The surface this binder covers is a short helix, its flanking loops and an acidic stretch near the C-terminus of a helix-turn-helix domain protein from Desulfocurvibacter africanus.

Target sequence: MSAPTTKHQVVEHEGKTLYVLVPVEEYRELERLRAGEEPTYPHEVVERLTEGKSLVRAWREYRGLTQEDMATRLGITIPAYQRMEQPGRNLRLGTLKRLAKALEVRVDHLILDDDEDEDAA

Starting minibinder, 63 residues: SKEELREEILERIRKAPPGAQIPKQLVNAVQLLMENYEEMTEEEIKRILEENEELFRELEANQ

Folding the sequences together gives this model.
């Protein structure tokens, strides 16, 4: 059965919709459409950057996550996560992908000045 | 002065209204400034303002 985009299941609690379930192929299509747009950043994330915080830390704090939460999501130690969060760290793309998944953001939201990073060549 | 240009850039970002969405180009500029300030010349910082002036104006126009 082919599901149109208007057939979405929801998760409700006490009459409030908390989550919408989307088929994985529909979700991938939405992500492809967003990949064509230049990302923008919530003002709160950028304020943290103006305070000297790394972009990873800025996103973590914006999401309300502790360093322990991130270490758990990544399957690493808290000190290992803390090293990734340091300002000025040059993280490999594979690490950035894992961080983006844990922060629930796109990789594009973590890549600035990507012409200086290790490329796919 | 270099310090005045830096403060101008940061203040224009900080004055953005709550809930504003900051374009990546401005975020790139802020990050570049915050990570490299000591090494940057006044002319390099002035260039950040000049190259991004339209984006700064658009950010401020939402006020």
């Amino acid at each position: 059965m082919s599901a149109p985009t208007t057939k979405h299941q929801v998760v409700e609690h006490e009459g409030k919709t908390l989550y919408v379930l989307v088929p994985v192929e529909e979700y991938r299509e939405l992500e492809r459409l967003r990949a064509g747009e230049e990302p923008t950043y919530p003002h709160e994330v950028v304020e943290r950057l103006t305070e000297g915080k790394s972009l990873v830390r800025a996103w973590r704090e914006y999401r309300g996550l502790t360093q322990e939460d991130m270490a758990t999501r990544l399957g690493i130690t808290i000190p290992a996560y803390q090293r990734m969060e340091q300002p000025g760290r040059n993280l490999r793309l594979g690490t950035l992908k894992r961080l983006a998944k844990a922060l629930e953001v796109r990789v594009d939201h973590l890549i600035l000045d990507d012409d200086e990073d290790e490329d796919a060549a | 002065s270099k310090e005045e240009l830096r403060e101008e850039i940061l203040e224009r970002i900080r004055k953005a209204p709550p809930g504003a969405q900051i374009p990546k180009q401005l975020v790139n500029a802020v990050q570049l400034l915050m990570e490299n300030y000591e090494e940057m010349t006044e002319e390099e910082i002035k260039r950040i303002l000049e190259e991004n002036e339209e984006l700064f104006r658009e950010l401020e126009a939402n006020q």

Every structure and binding effect here is computed rather than measured. Each mutant is built on the best design so far, called the reference, and compared with it. Swaps are always in the binder, and the residues they contact belong to the target.

## Mutant 1

Problem: Is Ile22Ser with Glu35Arg bad news for predicted binding?

Solution: No, neither good nor bad, so the reference stays. Ser22 keeps the loop's backbone hydrogen bond to target Tyr41 but loses isoleucine's packing on His43 and Val46. In the second helix, Arg35 forms salt bridges with target Asp114 and Asp115, perhaps offsetting that loss.

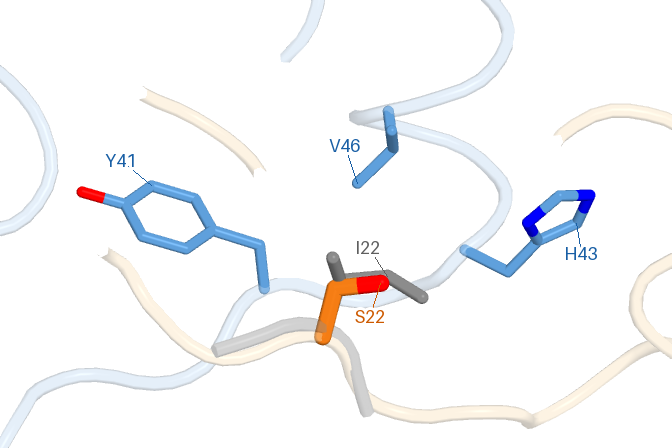
Ile22Ser near target Tyr41, His43 and Val46, with the old side chain gray, the new one orange and target residues blue. Dashes in these pictures mark polar contacts in a single prediction; the discussion ignores those that don't recur across predictions.

## Mutant 2

Problem: Classify the predicted effect of Ala16Leu with Asn28Gln on affinity: enhancing, neutral or detrimental?

Solution: Enhancing, and both swaps enter the reference. Leu16 packs on target His43, as alanine does, but offers more nonpolar surface. Gln28 retains the packing on target Leu112 and, being longer than asparagine, also reaches its backbone for a hydrogen bond. Either swap could be responsible.

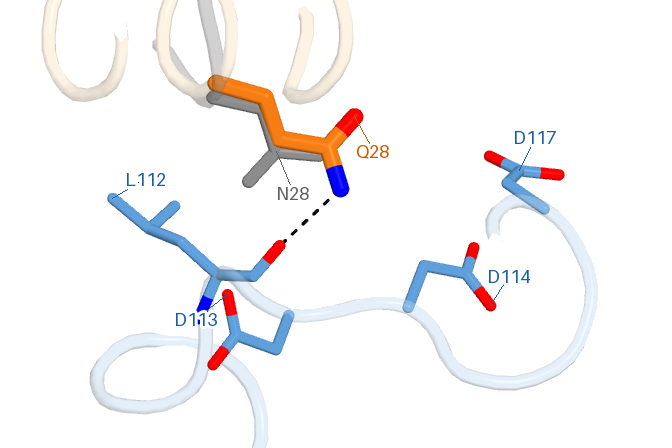
Asn28Gln beside target Leu112, Asp113 and Asp114.

## Mutant 3

Problem: Would the binder be expected to bind better or worse after Leu16Val and Gln21Leu?

Solution: Worse, apparently. Val16 still rests on target His43, with a shorter side chain. Leu21 cannot make glutamine's hydrogen bond to target Thr40 and only grazes that loop. Both changes may thin the loop's contact.

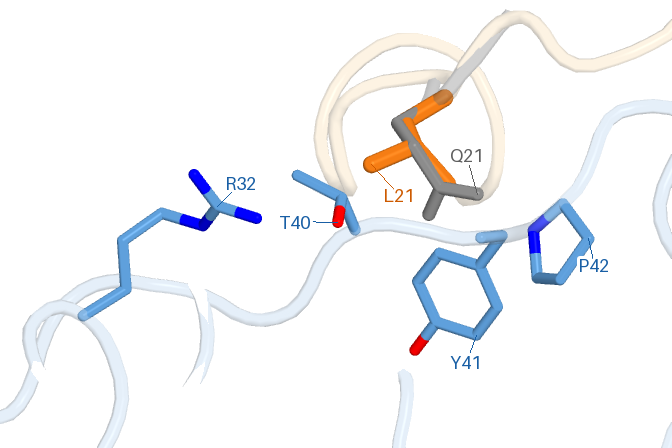
Gln21Leu near target Thr40, Tyr41 and Pro42.

## Mutant 4

Problem: Does Ile13Leu with Pro23Leu weaken or strengthen the modelled association?

Solution: It weakens it greatly. In the first helix, Leu13 keeps a backbone hydrogen bond to target His43 but loses the packing on Thr50. Leu23, like proline, hardly meets the target. So small a contact change explains little; losing proline's rigidity may matter.

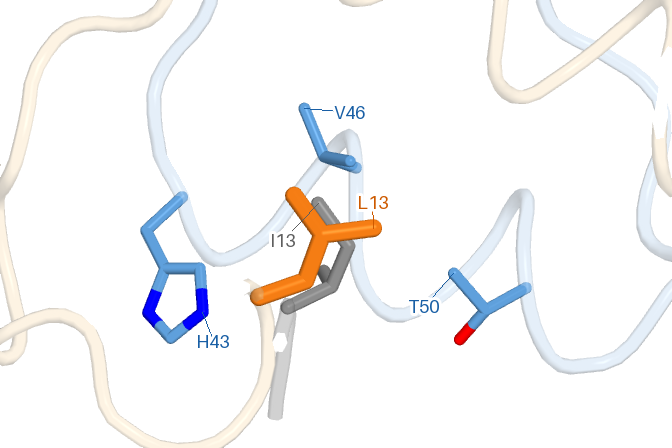
Ile13Leu with target His43, Val46 and Thr50.

## Mutant 5

Problem: Are Leu16Lys, Pro23Leu, Lys24His and Val30Leu bad news for predicted binding?

Solution: Yes, very bad news, and no reliable binding arrangement emerges. In the reference, Lys24 lies against target Pro39, Tyr41 and Leu112 and hydrogen-bonds to the Ile111 backbone. Histidine may lack that reach, though the other swaps could be to blame.

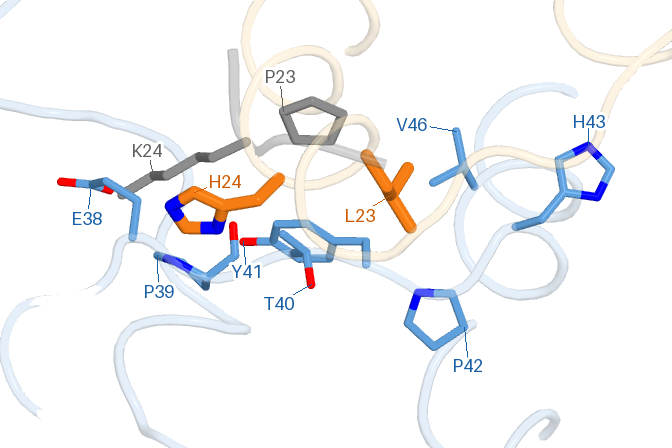
Lys24His and Pro23Leu overlaid on the reference pose, near target Pro39, Thr40 and Tyr41.

## Mutant 6

Problem: Is the computed effect of Ile22Tyr with Met34Val enhancing, neutral or detrimental?

Solution: Neutral, leaving the reference unchanged. Tyr22 preserves isoleucine's contacts and adds a hydrogen bond to target His43, while Val34 replaces methionine against Thr50. However, binder Ile13 and Leu16 lose contacts with His43, and Lys24 loses its backbone bond to Pro39. Gains and losses may cancel.

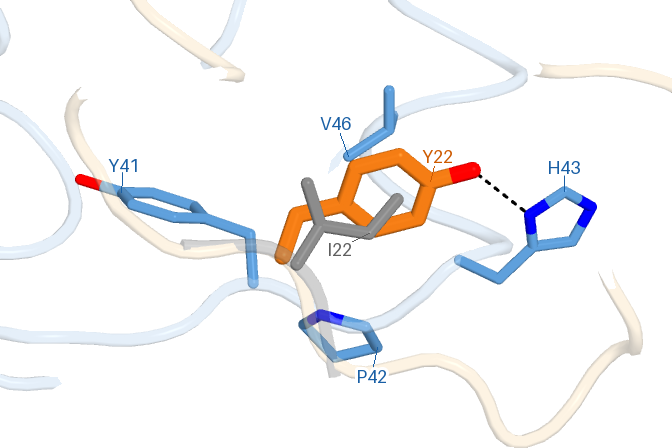
Ile22Tyr among target Tyr41, His43 and Val46.

## Mutant 7

Problem: Should the binder bind better or worse after Leu10Gln and Pro23Ala?

Solution: Neither; predicted binding is similar, and the reference stands. Gln10 still packs on target Thr50 and adds a hydrogen bond to its backbone. Ala23 stays at the fringe, suggesting that proline itself is dispensable there.

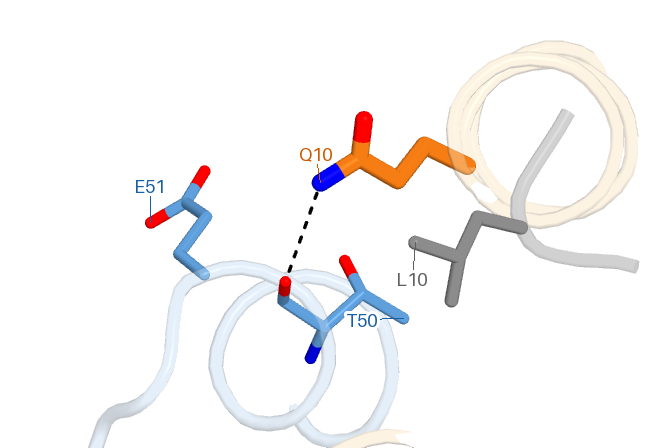
Leu10Gln beside target Thr50 and Glu51.

## Mutant 8

Problem: Do Gln21Met, Lys24Pro, Val27Ile and Gln31Glu weaken or strengthen the predicted association?

Solution: They weaken it sharply. Met21 trades a hydrogen bond for packing, and Ile27 extends to target Val46 and Leu49. But Pro24, lacking both an amide hydrogen and an amine, loses lysine's bonds to target Pro39 and Ile111, plus its Leu112 packing. Glu31 also brings negative charge near the acidic stretch, another possible cost.

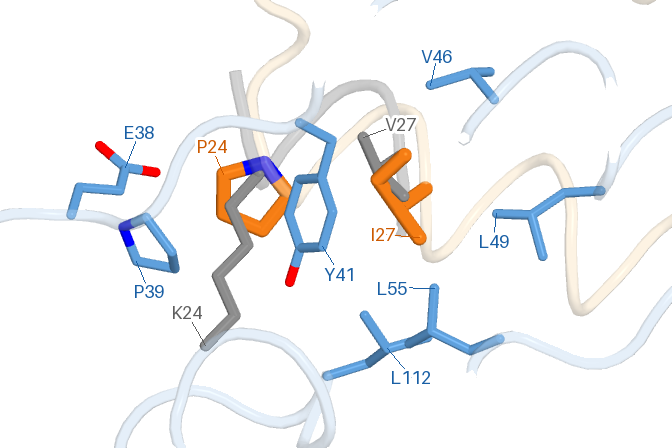
Lys24Pro and Val27Ile with target Pro39, Tyr41, Val46, Leu49 and Leu112.

## Mutant 9

Problem: Is Leu16Ala with Val30Ile bad news for modelled binding?

Solution: Yes, it is. Ala16 still touches target His43, with less surface. Ile30 only brushes Thr50, whereas valine also skims Val46 and Leu49. Leucine may be useful at position 16, but the second swap prevents a clean test.

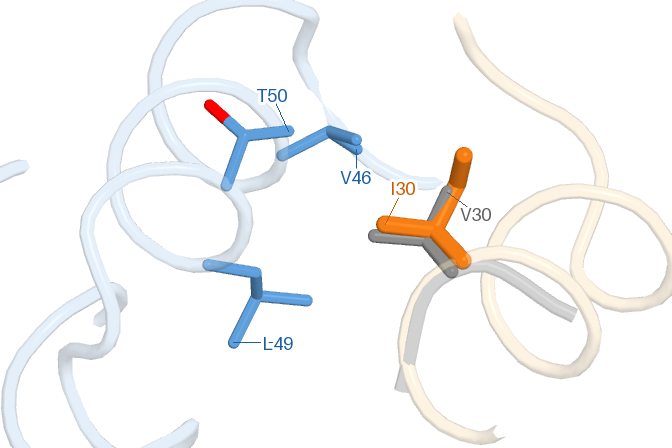
Val30Ile facing target Val46, Leu49 and Thr50.

## Mutant 10

Problem: How do Pro17Lys, Gln21Leu, Pro23Thr and Lys24Met affect predicted affinity: enhancing, neutral or detrimental?

Solution: Detrimental. Positions 17 and 23 remain peripheral, and Leu21 again forfeits the bond to target Thr40. Met24 packs on Pro39 and Tyr41 but loses Leu112 and lysine's hydrogen bonds, hinting that a long nonpolar chain is an incomplete substitute.

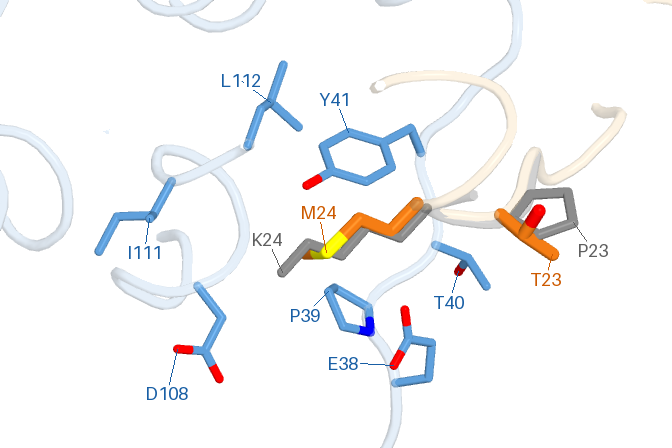
Lys24Met and Pro23Thr near target Pro39, Tyr41, Ile111 and Leu112.

## Mutant 11

Problem: Is binding predicted to be better or worse after Leu16Ser, Ala20Glu, Gln21Met and Gln31Phe?

Solution: Worse. Ser16 exchanges packing on target His43 for a hydrogen bond, and Met21 makes the opposite trade at Thr40. Glu20 keeps the backbone bond to His43, and Phe31 stays on Leu112. The contacts single out no cause.

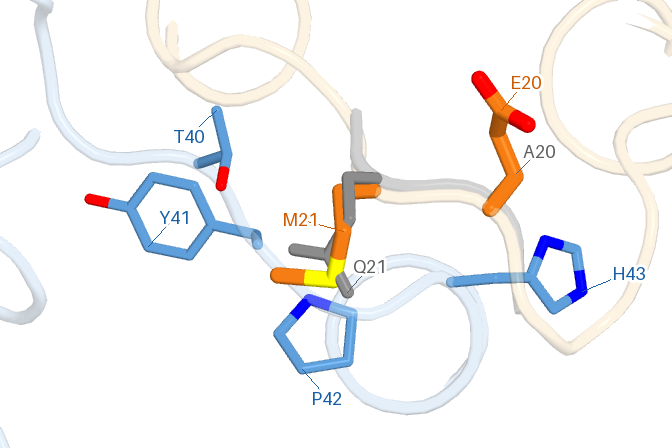
Gln21Met and Ala20Glu along target Thr40, Tyr41, Pro42 and His43.

## Mutant 12

Problem: Do Ile13Asn, Gln21His, Ile22Phe and Lys24Leu weaken or strengthen the computed association?

Solution: They weaken it severely. His21 and Phe22 preserve their predecessors' contacts. Polar Asn13, however, loses the His43 bond and Thr50 packing, while Leu24 gives up Leu112 and lysine's hydrogen bonds. Positions 13 and 24 are the likelier causes.

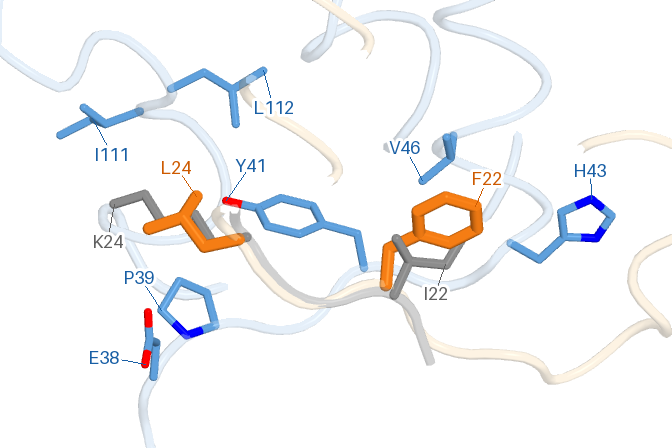
Lys24Leu and Ile22Phe with target Tyr41, His43, Val46 and Leu112.

## Mutant 13

Problem: Are Arg14Lys, Pro17Val, Ala20Gly and Gln31Phe bad news for predicted binding?

Solution: Yes, though the contacts do not show why. Lys14 and Val17 remain marginal, Gly20 keeps the backbone bond to target His43, and Phe31 packs on Leu112. Gaining glycine and losing proline might loosen the binder's loop.

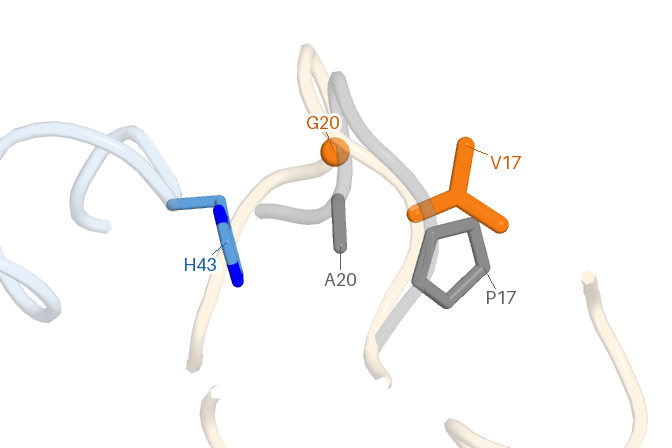
Ala20Gly and Pro17Val around target His43.

## Mutant 14

Problem: Classify the modelled effect of Val27Ile with Val30Ala: enhancing, neutral or detrimental?

Solution: Detrimental. Ile27 adds target Val46 and Leu49 to valine's partners, Tyr41 and Leu112, and binder Arg14 gains hydrogen bonds to His43 and Thr50. Yet the smaller Ala30 withdraws from Val46 and Leu49, and binder Leu16 stops packing on His43. Extra contacts need not mean a better fit.

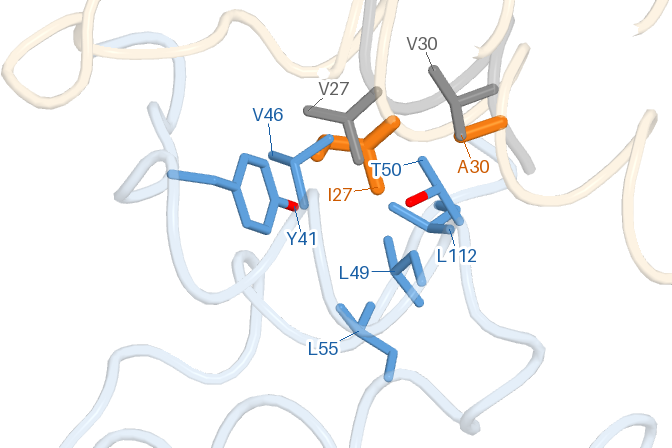
Val27Ile and Val30Ala against target Tyr41, Val46, Leu49, Thr50 and Leu112.

## Mutant 15

Problem: Would predicted binding be better or worse after Gln21Glu, Val27Pro, Met34Tyr and Asn62Gln?

Solution: Better, and all these swaps enter the reference. Pro27 fits its compact ring against target Tyr41 and Leu112, and now Val46 too. Where methionine packs only on Thr50, Tyr34 spreads across Thr50, Glu51 and Gly52 and hydrogen-bonds to the Thr50 and Gly52 backbones. Glu21 loses the Thr40 bond, and Gln62 has no lasting contact.

Binder Arg14 gains the same bonds as in mutant 14, while Leu16 loses its packing and Lys24 its hydrogen bonds. Pro27 and Tyr34 are plausible contributors, but neither is tested alone.

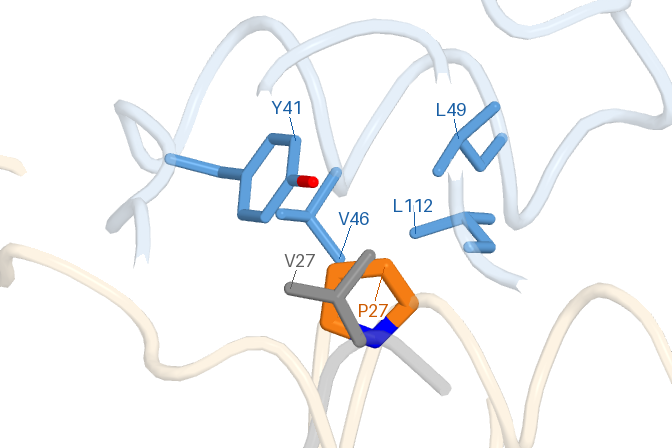
Val27Pro among target Tyr41, Val46, Leu49 and Leu112.

## Mutant 16

Problem: Does Pro27Gly with Gln28Asn weaken or strengthen the predicted association?

Solution: It weakens it drastically, leaving the binder's placement uncertain. Glycine has no side chain to fill proline's hydrophobic niche and may destabilize the helix. Asparagine may fall short of glutamine's hydrogen bonds to the target's Leu112 backbone and Asp114.

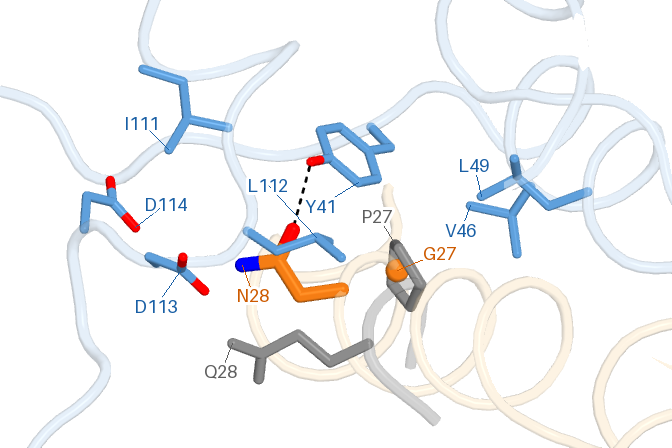
Gln28Asn and Pro27Gly near target Tyr41, Val46, Leu112 and Asp114.

## Mutant 17

Problem: Are Pro23Trp, Pro27Phe, Gln28Arg and Val30Tyr bad news for computed binding?

Solution: Yes, very much so; no dependable complex is predicted. Every swap adds bulk. Pro27 already sits against target Tyr41, Val46 and Leu112, and Val30 against Leu49 and Thr50, so aromatic rings may overcrowd this patch.

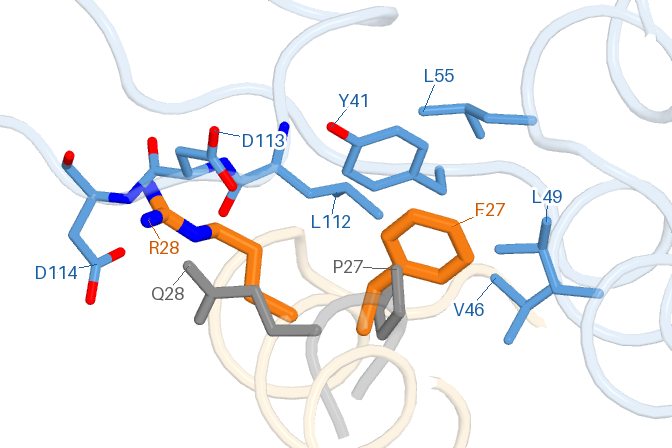
Pro27Phe and Gln28Arg overlaid on the reference pose, near target Tyr41, Val46, Leu112 and Asp114.

## Mutant 18

Problem: Is the expected effect of Ala20Ile with Pro23Asp enhancing, neutral or detrimental?

Solution: Strongly detrimental, and the binder docks differently. Ile20 loses alanine's backbone bond to target His43 and finds no stable partner. Asp23, replacing a peripheral proline, forms a salt bridge with target Arg98, which apparently cannot make up for the original fit.

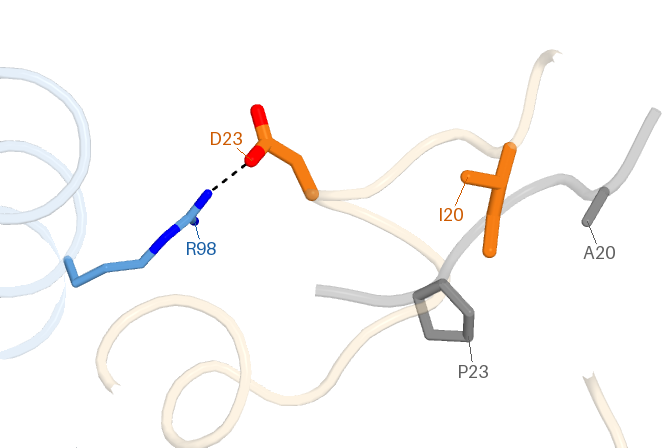
Pro23Asp and Ala20Ile with target Arg98, the old binder overlaid on the new pose.

## Mutant 19

Problem: Would the binder be expected to bind better or worse after Pro18Gln, Ile22Ser, Lys24Phe and Gln28Tyr?

Solution: Far worse, with no trustworthy docking. Pro18 is marginal in the reference, but Ser22 removes the nonpolar chain resting on target His43 and Val46. Rigid rings also replace flexible Lys24 and Gln28 beside Leu112, and may fit poorly there.

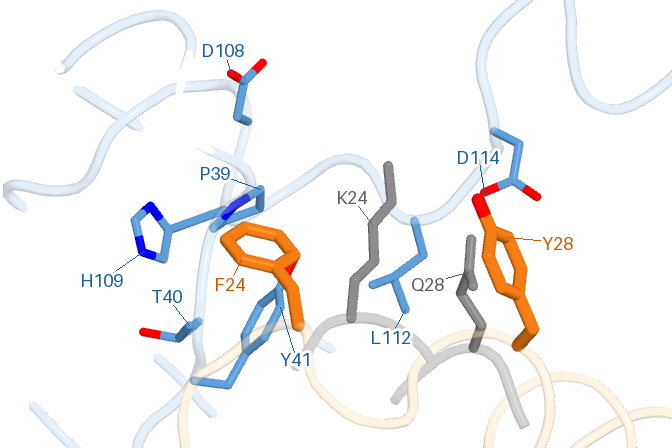
Lys24Phe and Gln28Tyr overlaid on the reference pose, near target Tyr41, Leu112 and Asp114.

## What the predictions favor

The best design is mutant 15, carrying Ala16Leu, Gln21Glu, Val27Pro, Asn28Gln, Met34Tyr and Asn62Gln. Its interface is confidently modelled, and it is predicted to bind far better than the start.

Final sequence: SKEELREEILERIRKLPPGAEIPKQLPQAVQLLYENYEEMTEEEIKRILEENEELFRELEAQQ

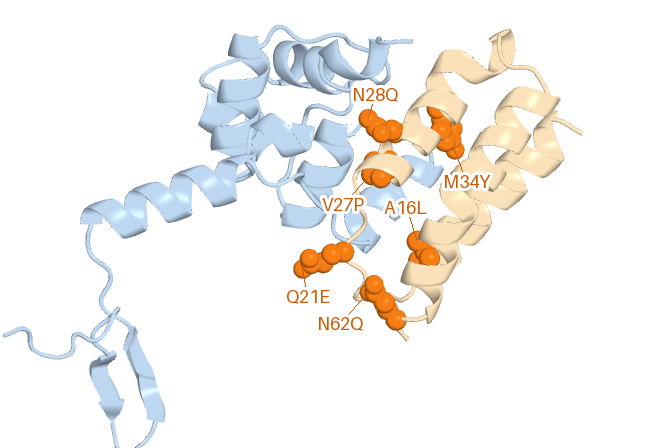
The final complex, with the target pale blue, the binder pale orange and side chains that differ from the start as orange spheres.

The predictions favor a loop that pairs through its backbone with the target: binder position 20 with His43, and position 22 with Tyr41. Nonpolar side chains cover target Val46, Leu49, Thr50 and Leu112, with isoleucine at binder position 13, isoleucine or perhaps tyrosine at 22, and compact residues such as Pro27 and Val30.

Around that core, they favor side chains that both pack and hydrogen-bond: binder Arg14 at target Thr50, Gln28 at Leu112 and Asp114, and Tyr34 at the end of the target's helix. Binder Lys24 is worth keeping against Tyr41 and Leu112, since every mutant replacing it fares worse.

They disfavor replacing binder Ile13, shrinking Leu16, putting anything larger than proline at 23, and putting glycine or an aromatic ring at 27. Because every mutant combines swaps, these preferences remain inferences.